Computed interface variants of a 63-residue minibinder against a bacterial succinyltransferase

The target is 2,3,4,5-tetrahydropyridine-2,6-dicarboxylate N-succinyltransferase from an unclassified member of the Acidobacteriota, an enzyme of bacterial lysine biosynthesis; the sequence used may cover only one domain.

Target sequence: MHLSAGSQIGGVLEPVGALPVIVEDDVLIGGNCGLYEGTVLKQRAMIGAGTILTGSTPLYDLVRGEVYRMEGDAPLVIPSDVVVVPGSRAIAAGQGKQWDISIYTPVIKYRDSKTGLSIRLEELLR

The site considered here combines target strand residues Val21, Ile22, Val23 and Val40 with loops that include Met1, Ile9 to Val12, Pro15, Ala18 to Pro20 and Pro75. It is largely hydrophobic, with acidic residues Glu14, Glu24, Asp25, Glu37 and Asp73 around it. Structures and outcomes alike are a prediction model's view of the interface, not laboratory results, and whether any design really binds is unknown.

Starting binder: PSPAERAMARSARVVERLYGEPVRYTLRGLEPEARMPEREVPATLTEEDGRYVVVFLIRPKPQ

Predicted starting complex, target first:
């Protein structure tokens, strides 16, 4: 595991969701990231700078068109060999929609790419 | 059981479900002897404002 400056692992954001943080081998974590309770980072996942991962925040997989969530005691799983970066999702109702506001959410931008490795490392380590 | 013990127990159950076997662990700073159990997994108990989160570093099985 490589953890860059300004990044934090552990700490509690929600009292009732005190599930563990699990980090597998060869995970790379960019600067100013937060990895909080209820997240599992599978091997060789790469976390781009400024990414916040909690069990309560959905993870949007832009490669496969899927959304992953923590459910009960099943933590949010960040798959192996992916690159996660900060993203956002539009608020779909109420005042947020009226104001056209988006809210932060992490996204999987790349999967299983040999060609993108050097580019991904540069993005993560910045 | 204390809040810390509850957090450890819940966290150990999650690891057991995900990895298919019971986890044994040693907390940082609770190592009176140099010998570790064979299947022990490194764990760190983090605390903030009386709340606890366990961080596990786990080597996955070979594919």
């Amino acid at each position: 595991m490589h953890l860059s400056a300004g990044s934090q692992i552990g700490g509690v954001l929600e009292p009732v969701g005190a599930l563990p943080v699990i980090v597998e081998d060869d995970v790379l974590i960019g600067g100013n990231c937060g990895l909080y309770e209820g997240t599992v980072l599978k091997q060789r996942a790469m976390i781009g700078a400024g990414t916040i991962l909690t069990g309560s925040t959905p993870l949007y997989d832009l490669v496969r068109g899927e959304v992953y969530r923590m459910e009960g005691d099943a933590p949010l799983v960040i798959p192996s060999d992916v690159v996660v970066v900060p993203g956002s999702r539009a608020i779909a109702a109420g005042q947020g929609k009226q104001w056209d506001i988006s809210i932060y959410t992490p996204v999987i931008k790349y999967r299983d790419s040999k060609t993108g490795l050097s580019i991904r490392l540069e993005e993560l380590l910045r | 059981p204390s809040p810390a013990e509850r957090a450890m127990a819940r966290s150990a159950r999650v690891v057991e479900r995900l990895y298919g076997e019971p986890v044994r662990y040693t907390l940082r700073g609770l190592e009176p002897e140099a010998r570790m159990p064979e299947r022990e997994v490194p764990a760190t108990l983090t605390e903030e404002d009386g709340r606890y989160v366990v961080v596990f570093l786990i080597r996955p099985k070979p594919q």

The starting binder is the first baseline. Its predicted placement on the target is not reliable, so its contacts cannot be read with confidence. Each variant below is compared with the baseline current at that point.

1. The first variant carries R10I, V14P and L18I in binder helix 1 and R59Q in strand 4. What the old residues touch is uncertain. The variant scores below the baseline and its predicted affinity decreases, so the baseline stands. The new placement is equally unreliable. Proline generally disfavors the interior of a helix, so V14P may contribute, but four mutations arrive together and none can be singled out.

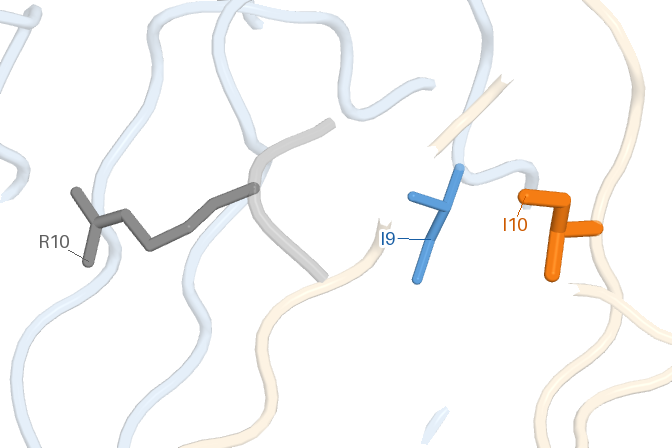
Close-up of R10I, the old binder laid onto the new pose, with the old side chain gray, the new one orange and target Ile9 blue. The close-ups each come from a single predicted structure, whose polar contacts are dashed; a bond that most other predictions lack is treated as absent in the text.

2. V14L is a single mutation in binder helix 1, at a position whose contacts are still unresolved. The variant scores level with the baseline, predicted affinity is essentially unchanged, and the mutation is not kept. No dependable contacts emerge. Both side chains are hydrophobic and differ little in size, which may be why so little changes.

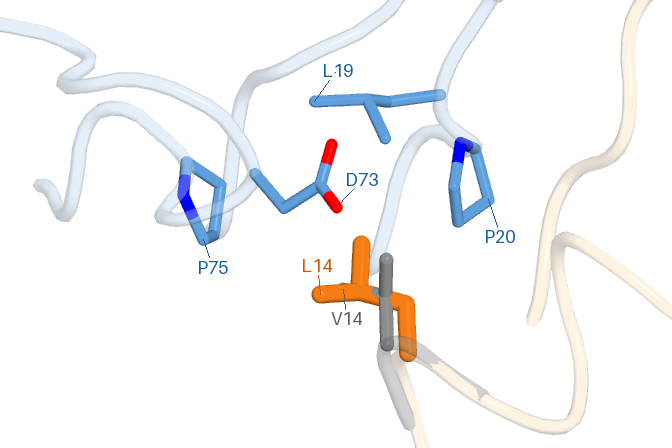
Close-up of V14L with target residues Leu19, Pro20, Asp73 and Pro75.

3. L57V shortens a hydrophobic side chain in binder strand 4, again with no reliable contacts to describe beforehand. Score and predicted affinity stay about where they were, and Leu57 is retained. The new pose is no clearer, so the contacts offer no explanation beyond the similarity of the two residues.

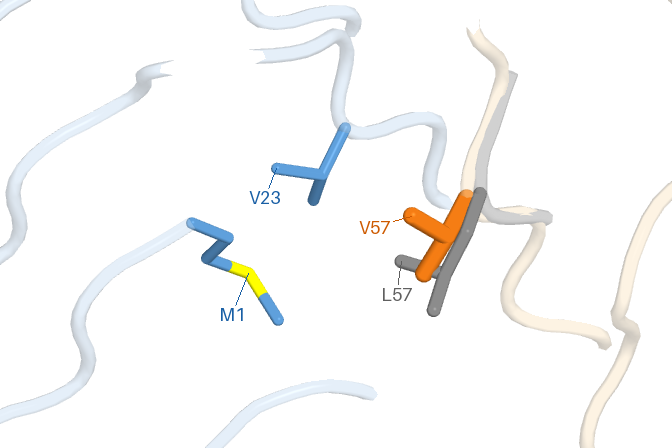
Close-up of L57V with target residues Met1 and Val23.

4. E48I in binder strand 3 is paired with F56K in strand 4. One replaces a charge with a hydrophobic side chain; the other replaces an aromatic ring with a charge. The old contacts are unresolved. Predicted affinity decreases and the variant scores below the baseline, which is unchanged. The placement remains uncertain. Losing the ring at position 56 could matter on a largely hydrophobic site, but the pair does not separate the two effects.

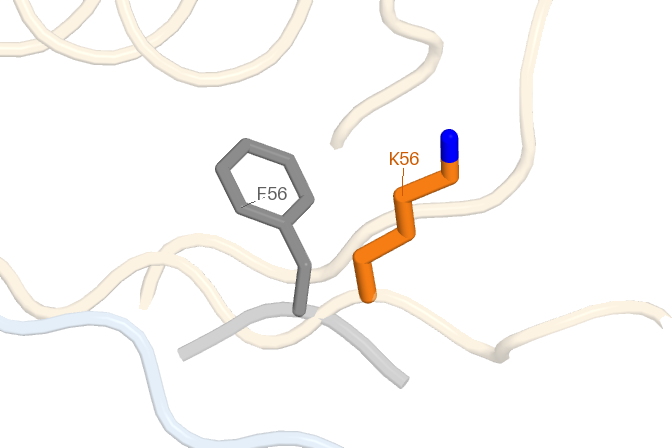
Close-up of F56K, the old binder laid onto the new pose, with no target residue close enough to be drawn.

5. R10F in binder helix 1 and R51Y in strand 4 each exchange a positive charge for an aromatic ring. Neither arginine has a dependable contact beforehand. The variant is on a par with the baseline, with no real shift in predicted affinity, and neither mutation is carried forward. The new contacts are just as unclear, so the result has no structural explanation.

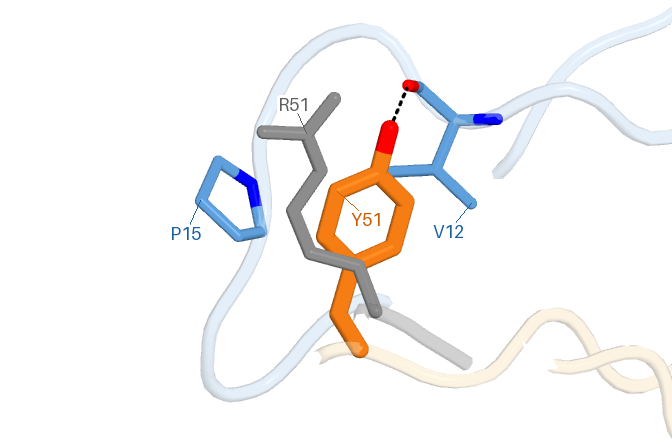
Close-up of R51Y with target residues Val12 and Pro15.

6. L45I in binder strand 3 is combined with V55A in strand 4; the contacts of both old residues are unresolved. The variant scores above the baseline and predicted affinity increases, so Ile45 and Ala55 enter the new baseline. The binder now has a readable pose: Ala55 lies against target Val21, while Ile45 has no lasting target contact. The small side chain at position 55 may fit closely there, although the contacts do not show which mutation matters.

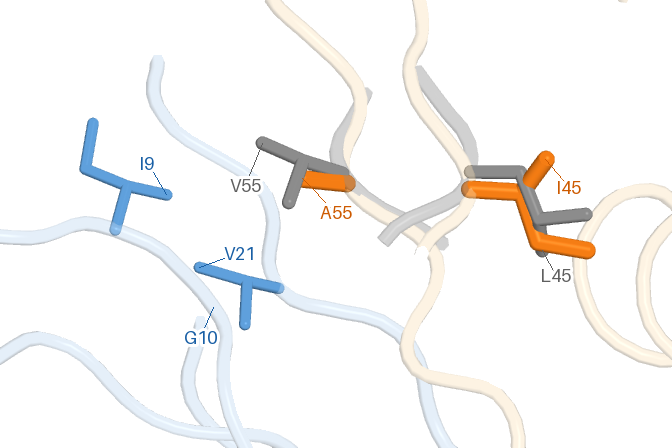
Close-up of V55A and L45I with target residues Ile9, Gly10 and Val21.

7. L18V and Y19N alter adjacent residues in binder helix 1. In the baseline, Leu18 rests on target Pro75, while Tyr19 contacts target Ile22 and Glu24 and hydrogen-bonds to Glu24. The variant scores far below the baseline, with a large decrease in predicted affinity, and both old residues stay. Its pose is no longer dependable. Asparagine lacks tyrosine's aromatic surface, a plausible part of the loss, but L18V is not tested separately.

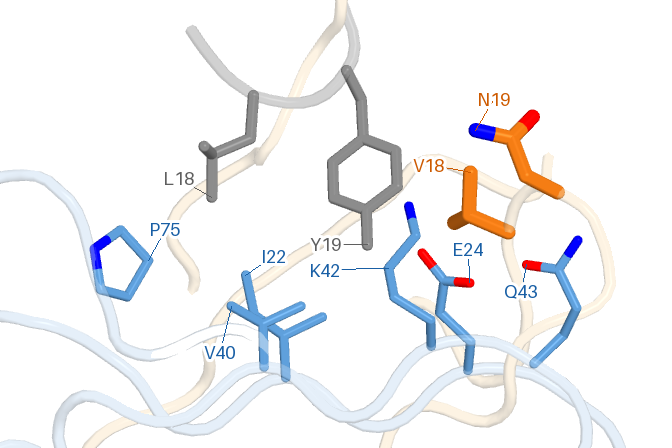
Close-up of Y19N and L18V, the variant laid onto the earlier design's pose, with target residues Ile22, Glu24, Val40, Lys42, Gln43 and Pro75.

8. L57V returns, now alone on the current baseline, where Leu57 contacts target Met1 and Val23. This time the variant scores below the baseline and predicted affinity decreases; leucine is kept. The new contacts cannot be read reliably. Valine's smaller hydrophobic surface may cover these two target residues less well.

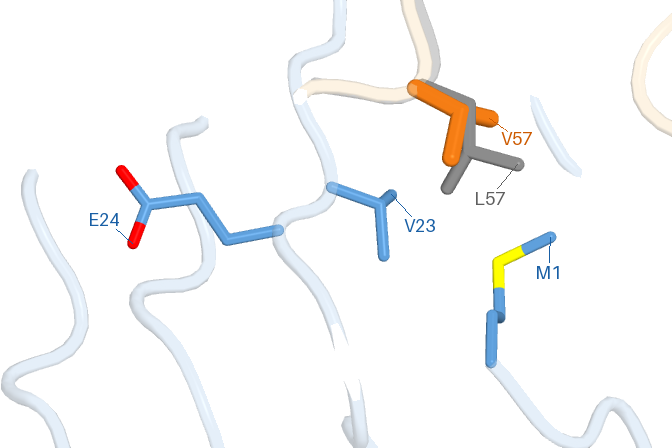
Close-up of L57V with target residues Met1, Val23 and Glu24.

9. S11T, E48Q, R59G and P60F change four contacting binder residues. Ser11 touches target Pro20, Glu48 touches Val12, Arg59 lies against Asp25, and Pro60 meets Glu24, Asp25 and Gln43. Predicted affinity decreases sharply and the variant scores far below the baseline, which stays. No trustworthy pose remains. R59G removes a positive charge beside acidic Asp25, a likely cost, though the four effects cannot be separated.

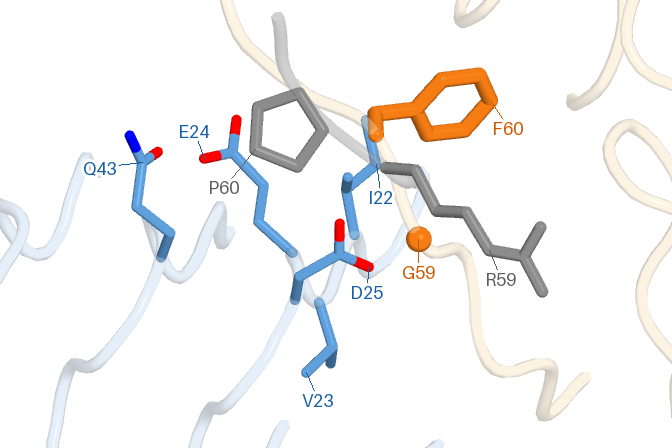
Close-up of P60F and R59G with target residues Ile22, Val23, Glu24, Asp25 and Gln43.

10. F56I and I58V both fall in binder strand 4. Phe56 contacts target Pro20, and its backbone hydrogen-bonds to the backbone of Val21 and Val23; Ile58 contacts Ile22, with backbone hydrogen bonds to Val23 and Asp25. The variant scores below the baseline, predicted affinity decreases, and neither mutation is kept. The pose becomes uncertain. Both replacements have less hydrophobic surface, and one loses an aromatic ring, which may weaken this strand's hold.

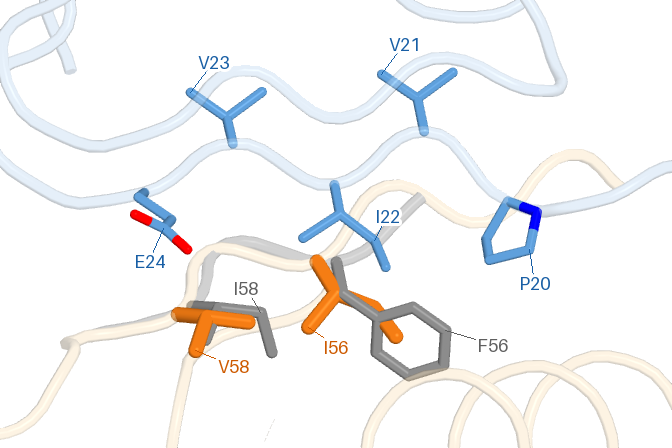
Close-up of I58V and F56I with target residues Pro20, Val21, Ile22, Val23 and Glu24.

11. E38S, P42E, V53N and L57V are made together. Binder Glu38 and Pro42 have no steady target contact; Val53 touches Gly10 and Gly11, and Leu57 touches Met1 and Val23. The variant scores far above the baseline, with a large increase in predicted affinity, and all four mutations are carried forward. Asn53 now contacts Gly10, Val57 meets Met1 and Val23 only lightly, and Phe56 gains Ile22. Binder Leu30 loses Ile9, and Pro60 loses Glu24 and Gln43. These contacts do not account for so large a gain, and no single mutation can claim it.

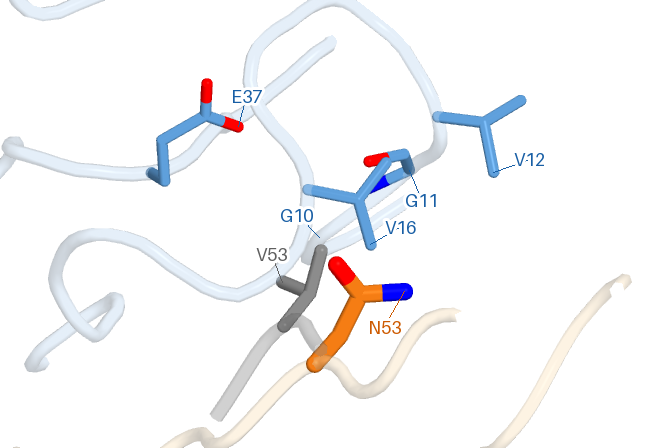
Close-up of V53N with target residues Gly10, Gly11, Val12, Val16 and Glu37.

12. L18Y, E48R, V54Y and F56Y span the binder's helix and two strands. Leu18 contacts target Pro75, Glu48 contacts Val12, and Phe56 contacts Pro20 and Ile22. The backbones of Val54 and Phe56 hydrogen-bond to the target strand, at Val21 and at Val21 and Val23 respectively. The variant falls far below the baseline and predicted affinity drops greatly; none of the four is retained. The pose is lost. Bulkier or more polar side chains may suit these close contacts poorly, but the share of each is unknown.

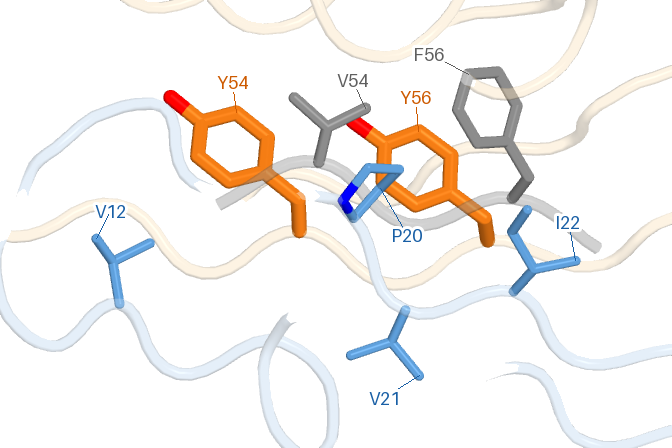
Close-up of F56Y and V54Y with target residues Val12, Pro20, Val21 and Ile22.

13. R17K and L18N sit side by side in binder helix 1. Arg17 lightly contacts target Asp73, and Leu18 lies on Pro75. Predicted affinity decreases greatly, the variant scores far below the baseline, and both old residues remain. No reliable contacts survive. Lysine preserves the positive charge, whereas asparagine puts a polar group where a hydrophobic one met proline, so L18N is the likelier cause, though this is not isolated.

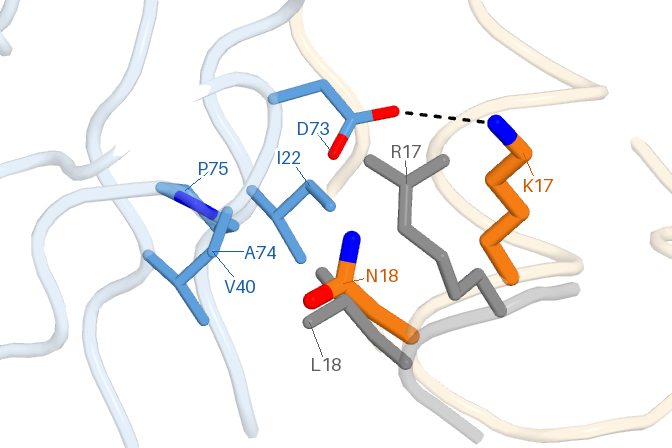
Close-up of L18N and R17K with target residues Ile22, Val40, Asp73, Ala74 and Pro75.

14. R10E reverses a charge in binder helix 1. Arg10 makes only loose contacts with target Gly17, Ala18, Leu19 and Asp73. This single mutation scores above the baseline, predicted affinity increases, and Glu10 joins the new baseline. Glu10 makes no steady target contact. Charge alone would not favor glutamate near Asp73, so the contacts leave the gain unexplained.

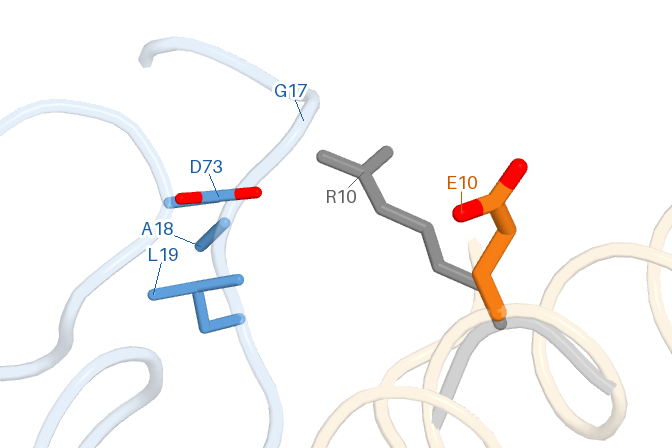
Close-up of R10E with target residues Gly17, Ala18, Leu19 and Asp73.

15. P1Q at the binder's start is joined by A55V, which restores the original residue in strand 4. Pro1 touches nothing steadily, and Ala55 only grazes target Ile9 and Val21. The variant scores above the baseline and predicted affinity increases; both mutations are kept. Val55 makes firmer contact with Ile9 and Val21, while Gln1 still has no steady contact. Glu10 now meets Ala18, and Asn53 gains contact with Glu37 and a side-chain hydrogen bond to the backbone of Leu19, though Arg17 packs less against Asp73. Valine's larger hydrophobic surface plausibly helps, but P1Q is not separated from it.

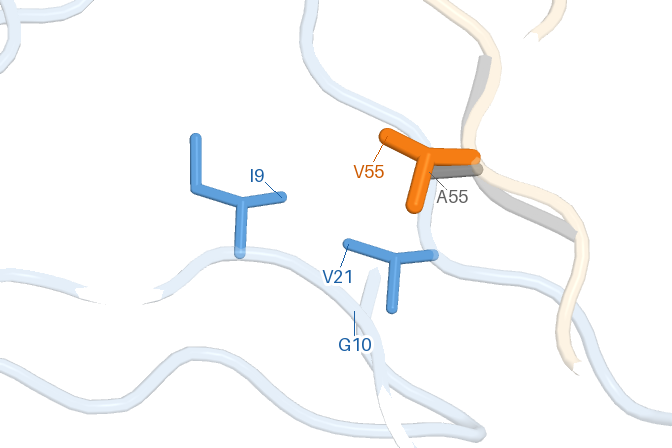
Close-up of A55V with target residues Ile9, Gly10 and Val21.

16. L18W enlarges a helix residue resting on target Pro75. N53L replaces a strand 4 residue whose side chain hydrogen-bonds to the backbone of Gly11 and Leu19 and which also contacts Gly11 and Glu37. The variant scores below the baseline, predicted affinity decreases, and neither mutation is kept. Trp18 reaches Val40, Pro75 and Val77, and Leu53 touches Gly10, Pro20, Val21 and Glu37. Yet leucine cannot form asparagine's side-chain hydrogen bonds, and binder Arg17 and Thr46 also lose theirs to Asp73 and Gly11. The added hydrophobic contact may not repay those losses.

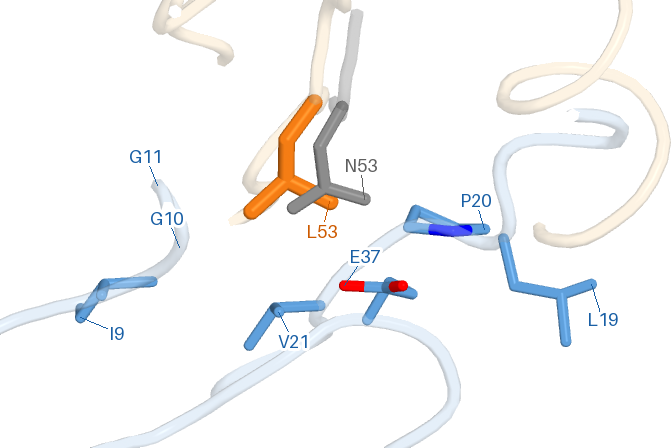
Close-up of N53L with target residues Ile9, Gly10, Gly11, Leu19, Pro20, Val21 and Glu37.

The overall best is the variant of paragraph 15, which scores far above the starting binder, with a large increase in predicted affinity and a confident predicted interface.

Final binder: QSPAERAMAESARVVERLYGEPVRYTLRGLEPEARMPSREVEATITEEDGRYNVVFVIRPKPQ

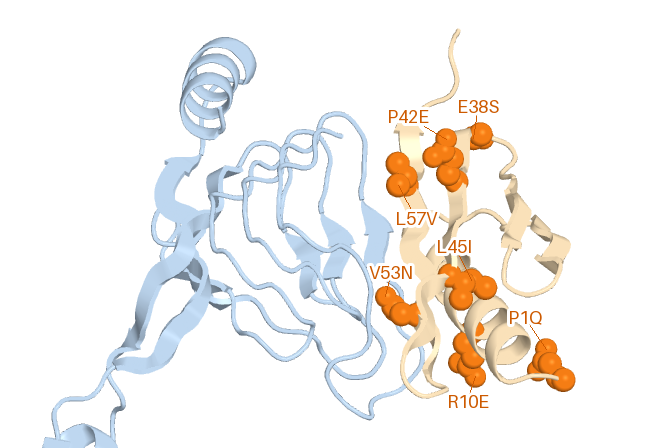
The whole final complex, target pale blue and binder pale orange, with side chains that differ from the start shown as orange spheres.

The predictions favor a binder that pairs a strand with target residues Val21 to Asp25 and lays a helix over Pro20, Ile22 and Pro75. In the strand, positions 54, 56 and 58 supply backbone hydrogen bonds; Phe56 and Ile58 add hydrophobic contact, and every replacement tried at either scores lower, always in company. Position 55 favors a small hydrophobic residue, with valine ahead of alanine in the latest background. Position 53 appears to suit asparagine, which can hydrogen-bond to the loop backbone. In the helix, Leu18 and Tyr19 are best left alone, and Arg17 and Arg59 offer positive charge to Asp73 and Asp25. Position 10 accepts glutamate for reasons the contacts do not reveal, and position 57 depends on its background: valine there is neutral, unfavorable or part of a large gain. The modelled results caution against polar replacements at Leu18, loss of the ring at Phe56, and hydrophobic bulk gained at the expense of hydrogen bonds, though most of these lessons rest on combined mutations.